Student: A methionine lies among the leucines on a helical face of our target, the RNase III domain of Ribonuclease 3 from Caulobacter vibrioides. How does a nanobody fit there?

The target sequence: VGDLERRIGHRFEDRELLERALTHASVGDGAKKVRDNEVLEFIGDRVLGLLAAEALAQRFPKAKEGELAPRLNALVSRETCARVARKAELGPALRLSASSSKIGGRETDSILAGATEALMAALYQDGG

The starting nanobody: EVQLVESGGGLVQAGGSLRLSCVASGITLRGRPSAWYRQPPGNERDWVATIIIIFTDYADSVKGRFTVSRDNAKNTLYLQMNSLEPEDTATYYCWDNRNQIWGQGTLVTVSS

Backbone model:
């Protein structure tokens, strides 16, 4: 986790928020009550969209929505989010159920992309 | 006083590496998009890389060779440049979108 914070350039003040962002819903498959990252993923999707749109509008100040929208879609795509997760080495840092881990959940695009969005929300909320 | 100060430029042989820094004062970089641009001699300023918290995006010409990162505690944006080519010769600028300001730039010269 400390290595992750160094890679992303932010040290969490709310450490429980970071742990929650890294906790996949599968951890609760055994009927245990856990705070997983699903709500953070929901929030993070919107945070990413807003910040990405801001960055694209600045990079292309004369572009109209028709030119910006495809660029935004590519930038925030599931594939891009999974790539970001792999570069940050989120897979090893994720908390998954044993069964999810056995079937390759740490390398699954959808799980990694969701973790990226959840981490975005956590960073945004922690003032990062 | 709002300032962005780039450093780390210099003369390097092709194939070499440099790490640029952009220290922000009077503003905070965290939580907002930050970017690197470069201006080759006699040319317009070109986009190089953007970082959005943990998201990074790169111009095709530098993809795989350059890495942008940020250290929130130091309020510093970085650009790690590897496998430098003569075409990478330029003055490199950091950009802060919220305040609409540029740094003063740091010159990178890549000799063949």
């Amino acid at each position: 986790v400390g290595d992750l914070e160094r890679r992303i350039g932010h040290r969490f003040e709310d450490r429980e928020l970071l742990e929650r962002a890294l906790t996949h819903a599968s951890v609760g498959d055994g009927a245990k009550k856990v705070r997983d990252n699903e709500v953070l993923e929901f929030i993070g999707d919107r945070v990413l969209g807003l910040l990405a749109a801001e960055a694209l509008a600045q990079r292309f100040p004369k572009a109209k929505e028709g030119e910006l929208a495809p660029r935004l879609n590519a930038l925030v795509s599931r594939e891009t989010c999974a790539r970001v997760a792999r570069k940050a080495e989120l897979g090893p840092a994720l908390r998954l159920s044993a069964s999810s881990s056995k079937i390759g959940g740490r390398e699954t695009d959808s799980i990694l992309a969701g973790a990226t969005e959840a981490l975005m929300a956590a960073l945004y909320q922690d003032g990062g | 006083e709002v300032q962005l100060v780039e450093s780390g430029g210099g003369l390097v042989q092709a194939g070499g590496s440099l790490r640029l820094s952009c220290v922000a004062s009077g503003i905070t970089l965290r939580g907002r998009p930050s970017a690197w641009y470069r201006q080759p001699p006699g040319n317009e300023r070109d986009w190089v890389a953007t970082i959005i918290i943990i998201f990074t995006d790169y111009a095709d010409s530098v993809k795989g060779r350059f890495t942008v990162s940020r250290d929130n505690a130091k309020n510093t944006l970085y650009l790690q440049m590897n496998s430098l080519e003569p075409e990478d010769t330029a003055t490199y600028y950091c950009w802060d979108n919220r305040n609409q300001i540029w740094g003063q730039g740091t010159l990178v010269t890549v000799s063949s």

Tutor: That is target M120, which the binder's CDR2 loop covers at the outset. Every structure and binding effect here is computed, not measured. Numbering is sequential along each chain, without an antibody scheme. Mutations are always in the binder, and each step is compared with the working design, the best so far.

Student: Binder R30, in CDR1, touches target G127 and G128 and hydrogen-bonds to the G127 backbone. R30S: keep or toss?

Tutor: Keep; predicted binding improves, so it enters the working design. Serine preserves the hydrogen bond and the G128 contact, suggesting a long arginine is unnecessary there. The contacts don't explain the gain itself.

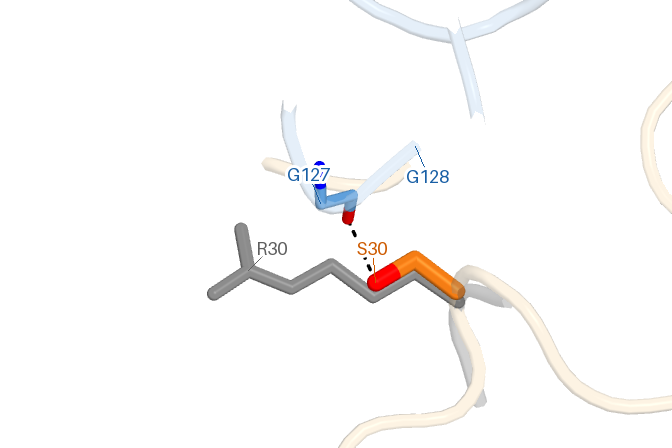
R30S beside target G127 and G128, with the old side chain gray, the new one orange and target residues blue. These views use one predicted model apiece and draw its polar contacts as dashes; only those that persist from model to model count as bonds in the text.

Student: In CDR1, G31 shares a backbone hydrogen bond with target G128, and P33 rests on target L51 and A55. Does G31R+P33S weaken binding?

Tutor: No, predicted binding looks unaffected, and the pair is left behind. Arginine bonds to the backbone of target Y124 instead, while serine only grazes proline's partners. Gains and losses may cancel.

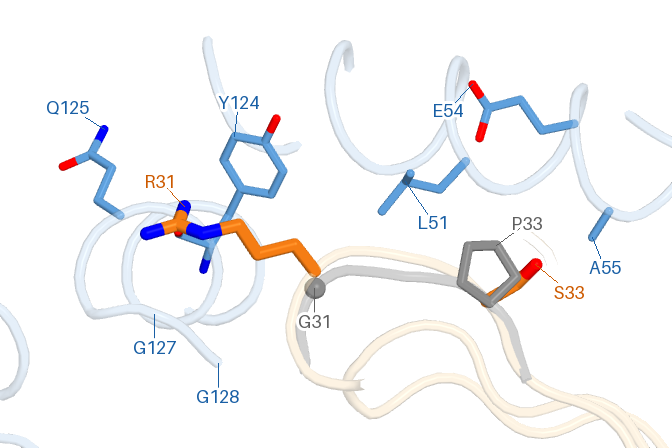
G31R+P33S with target L51, A55, Y124 and G128.

Student: F55 in CDR2 contacts target L48, T80, C81, V84, T116 and M120; N97 in CDR3 meets target Q58. True or false: F55A+N97G would favor binding.

Tutor: False; it is predicted to disfavor binding, so we drop it. Both smaller residues scarcely reach the target. Lost hydrophobic packing at 55 is a plausible cause, but the mutations aren't separated.

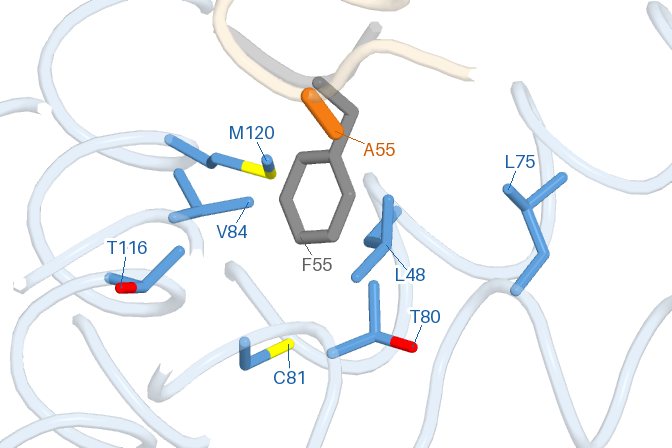
F55A with target L48, T80, V84 and M120.

Student: I54 in CDR2 nestles against target I8, V84, L119 and M120, and W95 in CDR3 against target Q58. Is I54E+W95F favorable or unfavorable?

Tutor: Strongly unfavorable in the prediction, and discarded. No reliable bound arrangement emerges. Burying a carboxylate among nonpolar side chains is probably costly, though W95F may contribute.

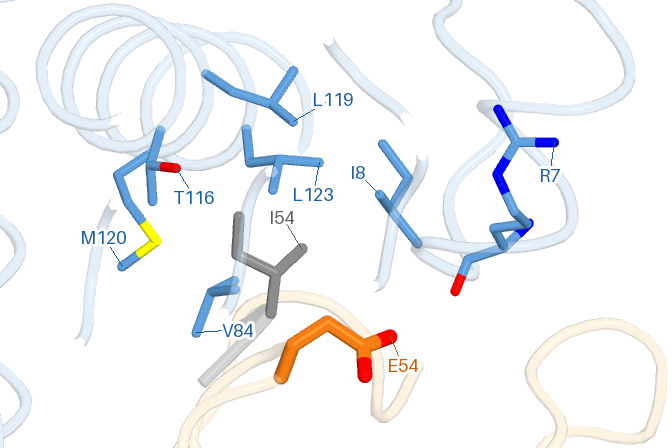
I54E with target I8, V84, L119 and M120.

Student: Back to P33, against target L51 and A55. Does P33L improve binding, or is it a liability?

Tutor: Neither; it is predicted to be neutral, so proline stays. Leucine touches target E54 and A55, but binder S30 loses its contacts, perhaps an even trade.

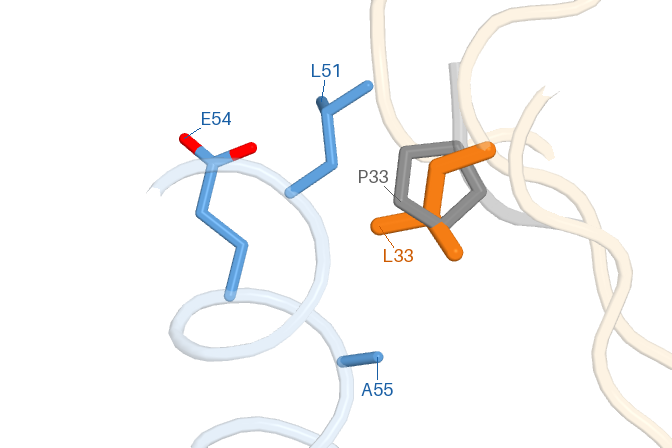
P33L with target L51, E54 and A55.

Student: In CDR2, I52 lies against target L51, A52 and A55, while Y58 brushes target K87. Keep or toss I52L+Y58F?

Tutor: Toss; modelled binding worsens. Leucine misses target A55, and phenylalanine has no lasting contact. Isoleucine's branching may fit this helix better, though the lost tyrosine hydroxyl could also matter.

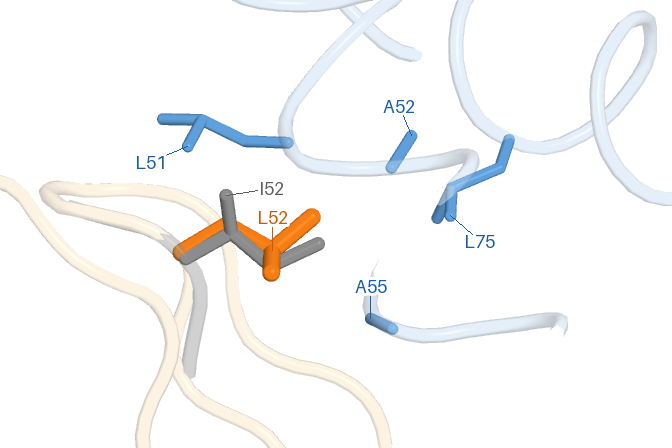
I52L with target L51, A52 and A55.

Student: Does N97K weaken binding? That asparagine sits against target Q58.

Tutor: Yes, it is predicted to, so N97 remains. Lysine hardly reaches Q58, and a salt bridge gained between binder R32 and target E54 doesn't compensate. The compact amide may simply fit better.

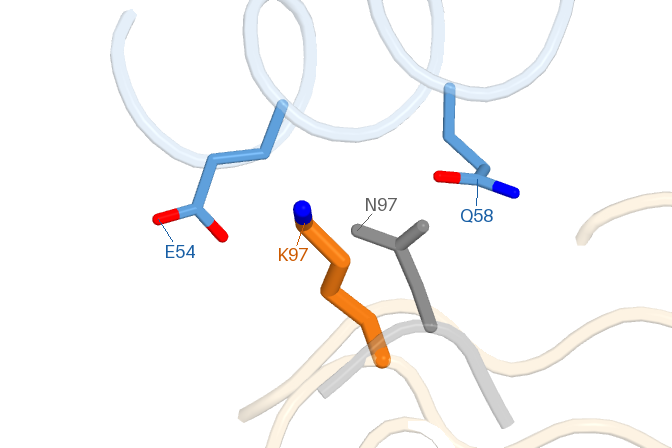
N97K with target E54 and Q58.

Student: F55 fills the patch around target L48, V84 and M120. True or false: F55Q would favor binding.

Tutor: False; predicted binding suffers, and we drop it. Glutamine still touches those residues and hydrogen-bonds to the backbone of target L75, but loses target T80, C81 and T116. One polar bond apparently cannot replace the hydrophobic coverage.

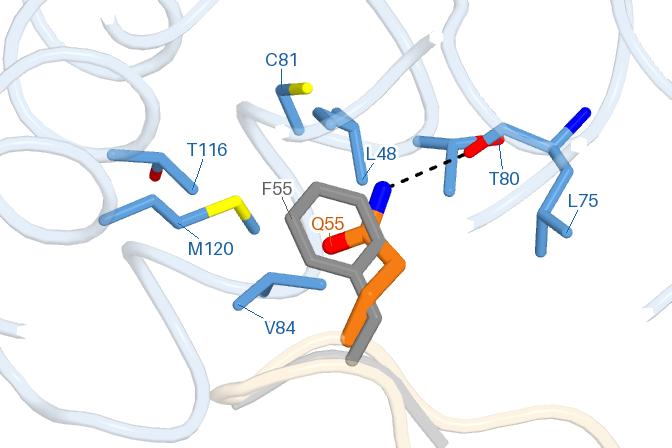
F55Q with target L48, L75, V84 and M120.

Student: L29 in CDR1 has no lasting contact, and F55 still occupies that patch. Is L29R+F55L favorable or unfavorable?

Tutor: Favorable, as predicted binding goes, and both join the working design. Leucine meets target L48, L75, T80, V84 and M120. Arginine reaches target G127, whose backbone now bonds to binder R32, while binder S30 and G31 let go. Position 55 seems not to need a ring, but neither mutation can take sole credit.

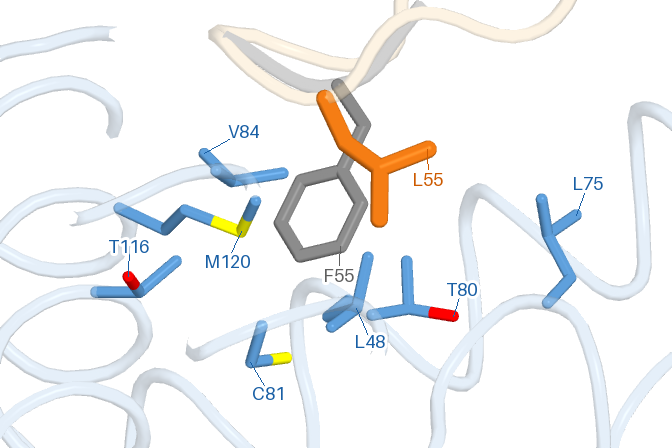
F55L with target L48, L75, T80, V84 and M120.

Student: I53 in CDR2 contacts target L51, M120 and L123. Is I53M an improvement or a liability?

Tutor: Neither; it looks neutral in the model and isn't adopted. Methionine keeps those partners and adds target Y124. The pocket seems to tolerate a flexible hydrophobic chain without rewarding it.

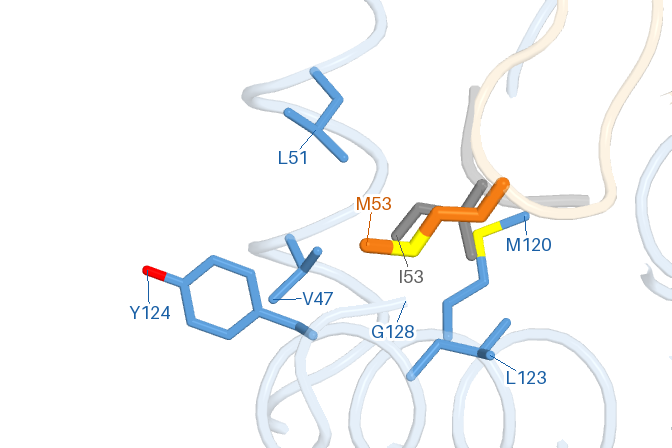
I53M with target L51, M120, L123 and Y124.

Student: I52 now touches target L51 and A52, next to I53 in its pocket. Keep or toss I52F+I53K?

Tutor: Toss; predicted binding is far worse, and the binder has no dependable placement. A ring may crowd the helix, lysine may bury a charge, or both.

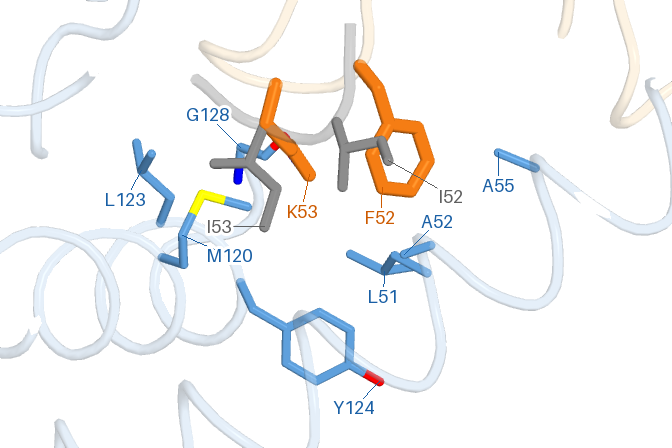
I52F+I53K with target L51, A52, M120 and L123.

Student: Does I53L weaken binding, given isoleucine's contacts with target L51, M120 and L123?

Tutor: No, it is predicted to strengthen it, and we carry it forward. Leucine adds target Y124, and binder I54 gains target T116, though binder L55 leaves M120. Methionine also reached Y124 without benefit, so leucine's shape is the likelier explanation.

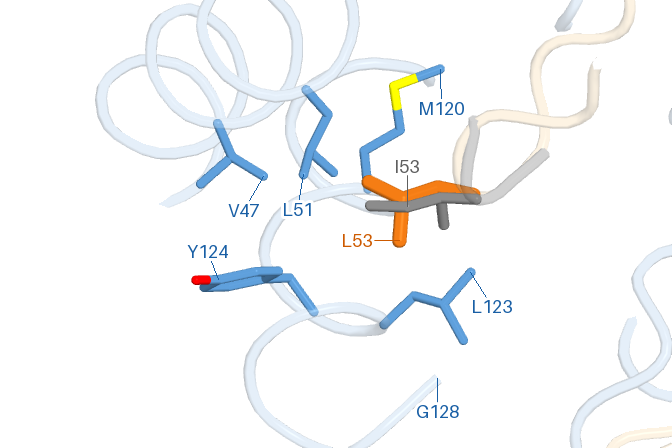
I53L with target L51, M120, L123 and Y124.

Student: S30 no longer has a steady partner. True or false: S30K would favor binding.

Tutor: False; predicted binding is unaffected, so serine stays. Lysine finds no partner either, suggesting this position now lies outside the interface.

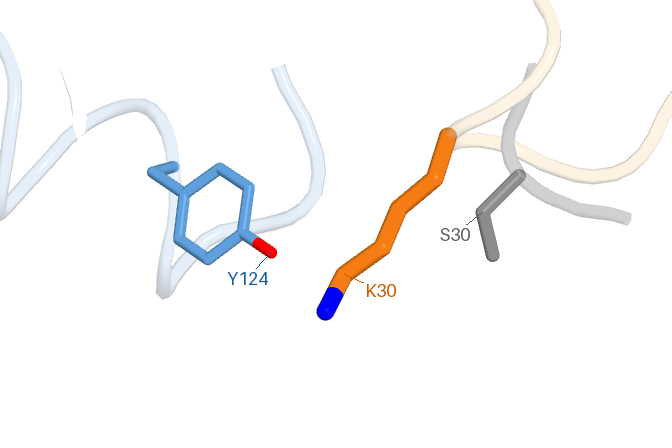
S30K with target Y124.

Student: Y58 also lacks a steady contact now. Is Y58L favorable or unfavorable?

Tutor: Neither; it is modelled as neutral, and tyrosine remains. Leucine stays clear of the target too, so there is probably little to gain or lose.

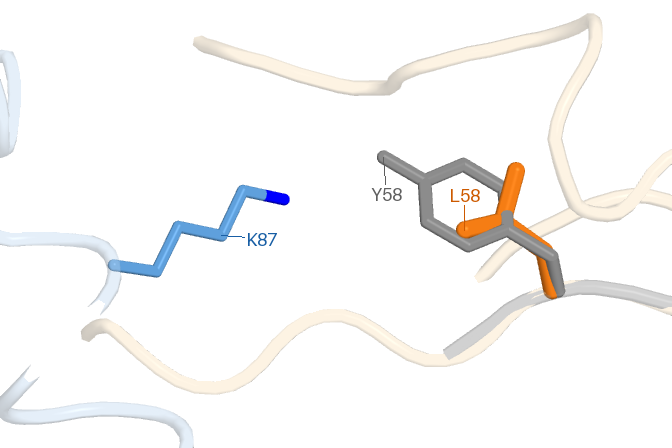
Y58L with target K87.

Student: R32 in CDR1 hydrogen-bonds to the backbone of target G127. Does R32L help, or is it a liability?

Tutor: Neither, by prediction, so we retain arginine. Leucine loses the bond and makes no stable contact. That peripheral bond seems dispensable, perhaps because water competes for it.

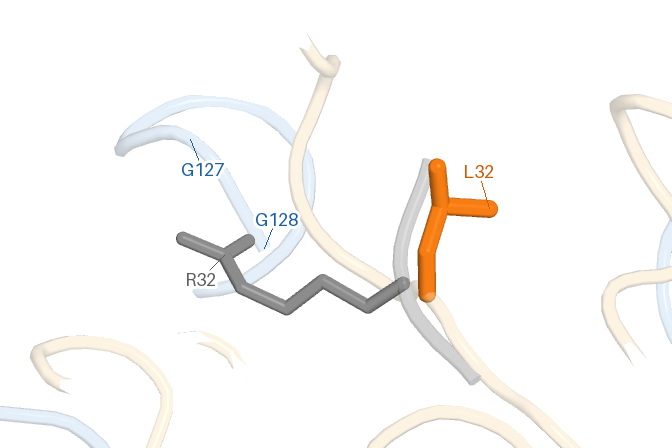
R32L with target G127 and G128.

Student: I54 contacts target I8, V84, T116, L119 and M120. Keep or toss I54L?

Tutor: Either, since computed binding is unaffected; isoleucine stays. Leucine trades target V84 and T116 for L123. This pocket apparently accepts either branched hydrophobic shape.

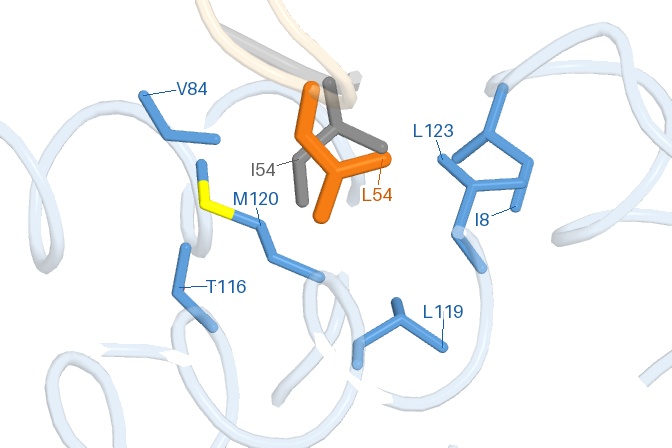
I54L with target I8, V84, L119, M120 and L123.

Student: R32 still bonds to target G127, and P33 now has no regular contact. Does R32L+P33L weaken binding?

Tutor: No, predicted binding is about the same, and neither is adopted. Binder L32 meets target Y124, and binder L33 meets target L51, E54 and A55. Polar links elsewhere disappear, including binder D57's salt bridge, which may offset the new packing.

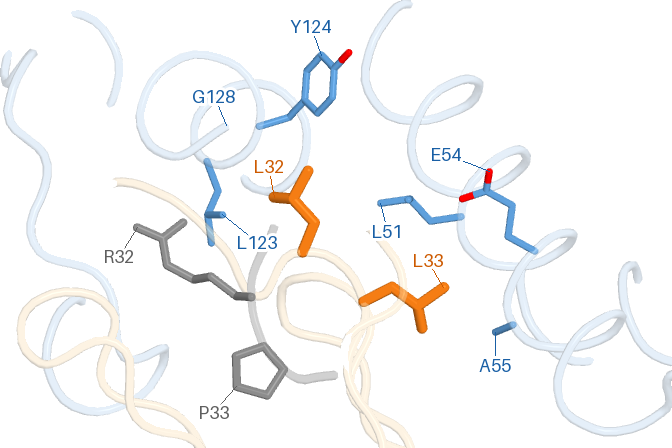
R32L+P33L with target L51, E54, A55 and Y124, the old binder laid onto the new pose.

Student: D57 in CDR2 forms that salt bridge with target R59 and touches target L75; N97 skims target E54, A55 and Q58. True or false: D57Y+N97P would favor binding.

Tutor: False; predicted binding falls sharply, and we discard it. Tyrosine touches L75 and bonds to its backbone, but the salt bridge goes, as does binder Y37's hydrogen bond to target Q58. Both also vanished in the previous, neutral step, so they seem insufficient as an explanation. Proline, which makes no steady contact, may distort CDR3, or tyrosine may displace CDR2.

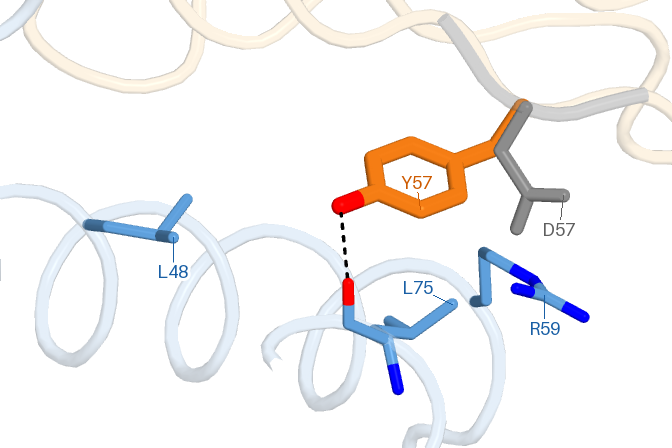
D57Y with target L48, R59 and L75.

Student: L53 sits among target L51, M120, L123 and Y124. Is L53F favorable or unfavorable?

Tutor: Unfavorable in the prediction, so leucine stays. Phenylalanine keeps those partners and adds target G128, yet more contact need not mean a better fit. The rigid ring may be too bulky.

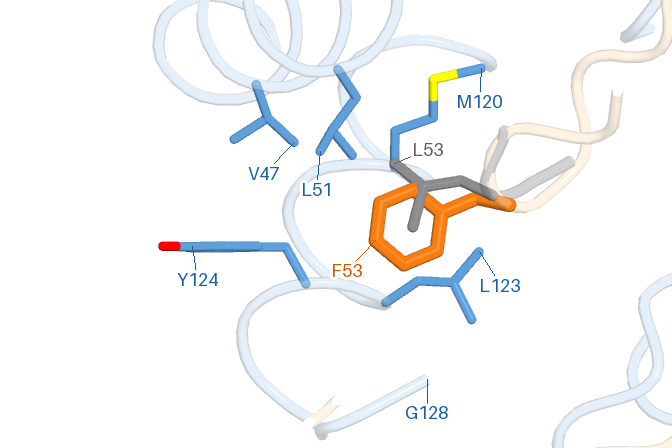
L53F with target L51, M120, L123, Y124 and G128.

Student: Which design comes out best overall?

Tutor: The one carrying L29R+R30S+I53L+F55L. Its predicted binding is far better than the start's, and its modelled interface is confident.

Its sequence: EVQLVESGGGLVQAGGSLRLSCVASGITRSGRPSAWYRQPPGNERDWVATIILILTDYADSVKGRFTVSRDNAKNTLYLQMNSLEPEDTATYYCWDNRNQIWGQGTLVTVSS

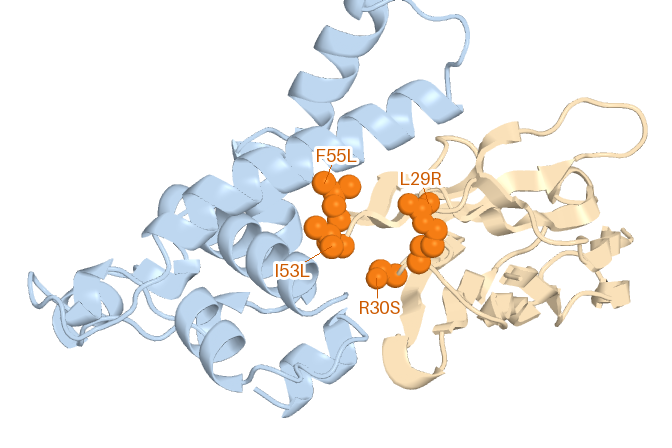
The whole final complex, with the target pale blue, the binder pale orange and side chains that differ from the start as orange spheres.

Student: So what does this target want from a binder?

Tutor: The predictions favor a run of aliphatic side chains at binder positions 52 to 55, covering the helical face around target M120. They favor keeping isoleucine at 52, against target L51 and A52, although it is only ever changed alongside another residue. At 53, leucine does best. At 54, isoleucine and leucine both suit the pocket by target I8 and L119. At 55, a sizeable hydrophobic residue is preferred, with leucine meeting target L75, T80 and V84.

Around that core, binder D57 and framework W47 meet target R59, binder Y37 and W95 meet target Q58, and framework R70 and N72 hydrogen-bond to the stretch from target I8 to H10. These contacts are modelled, but their individual worth is untested. Binder positions 30 to 33 and 58 look fairly tolerant.

The predictions argue against phenylalanine at 53, glutamine at 55 and lysine at 97. On evidence from paired mutations only, they also discourage charges at 53 or 54, a ring at 52, alanine at 55, and tyrosine at 57 with proline at 97. They favor a snug hydrophobic fit over extra contacts.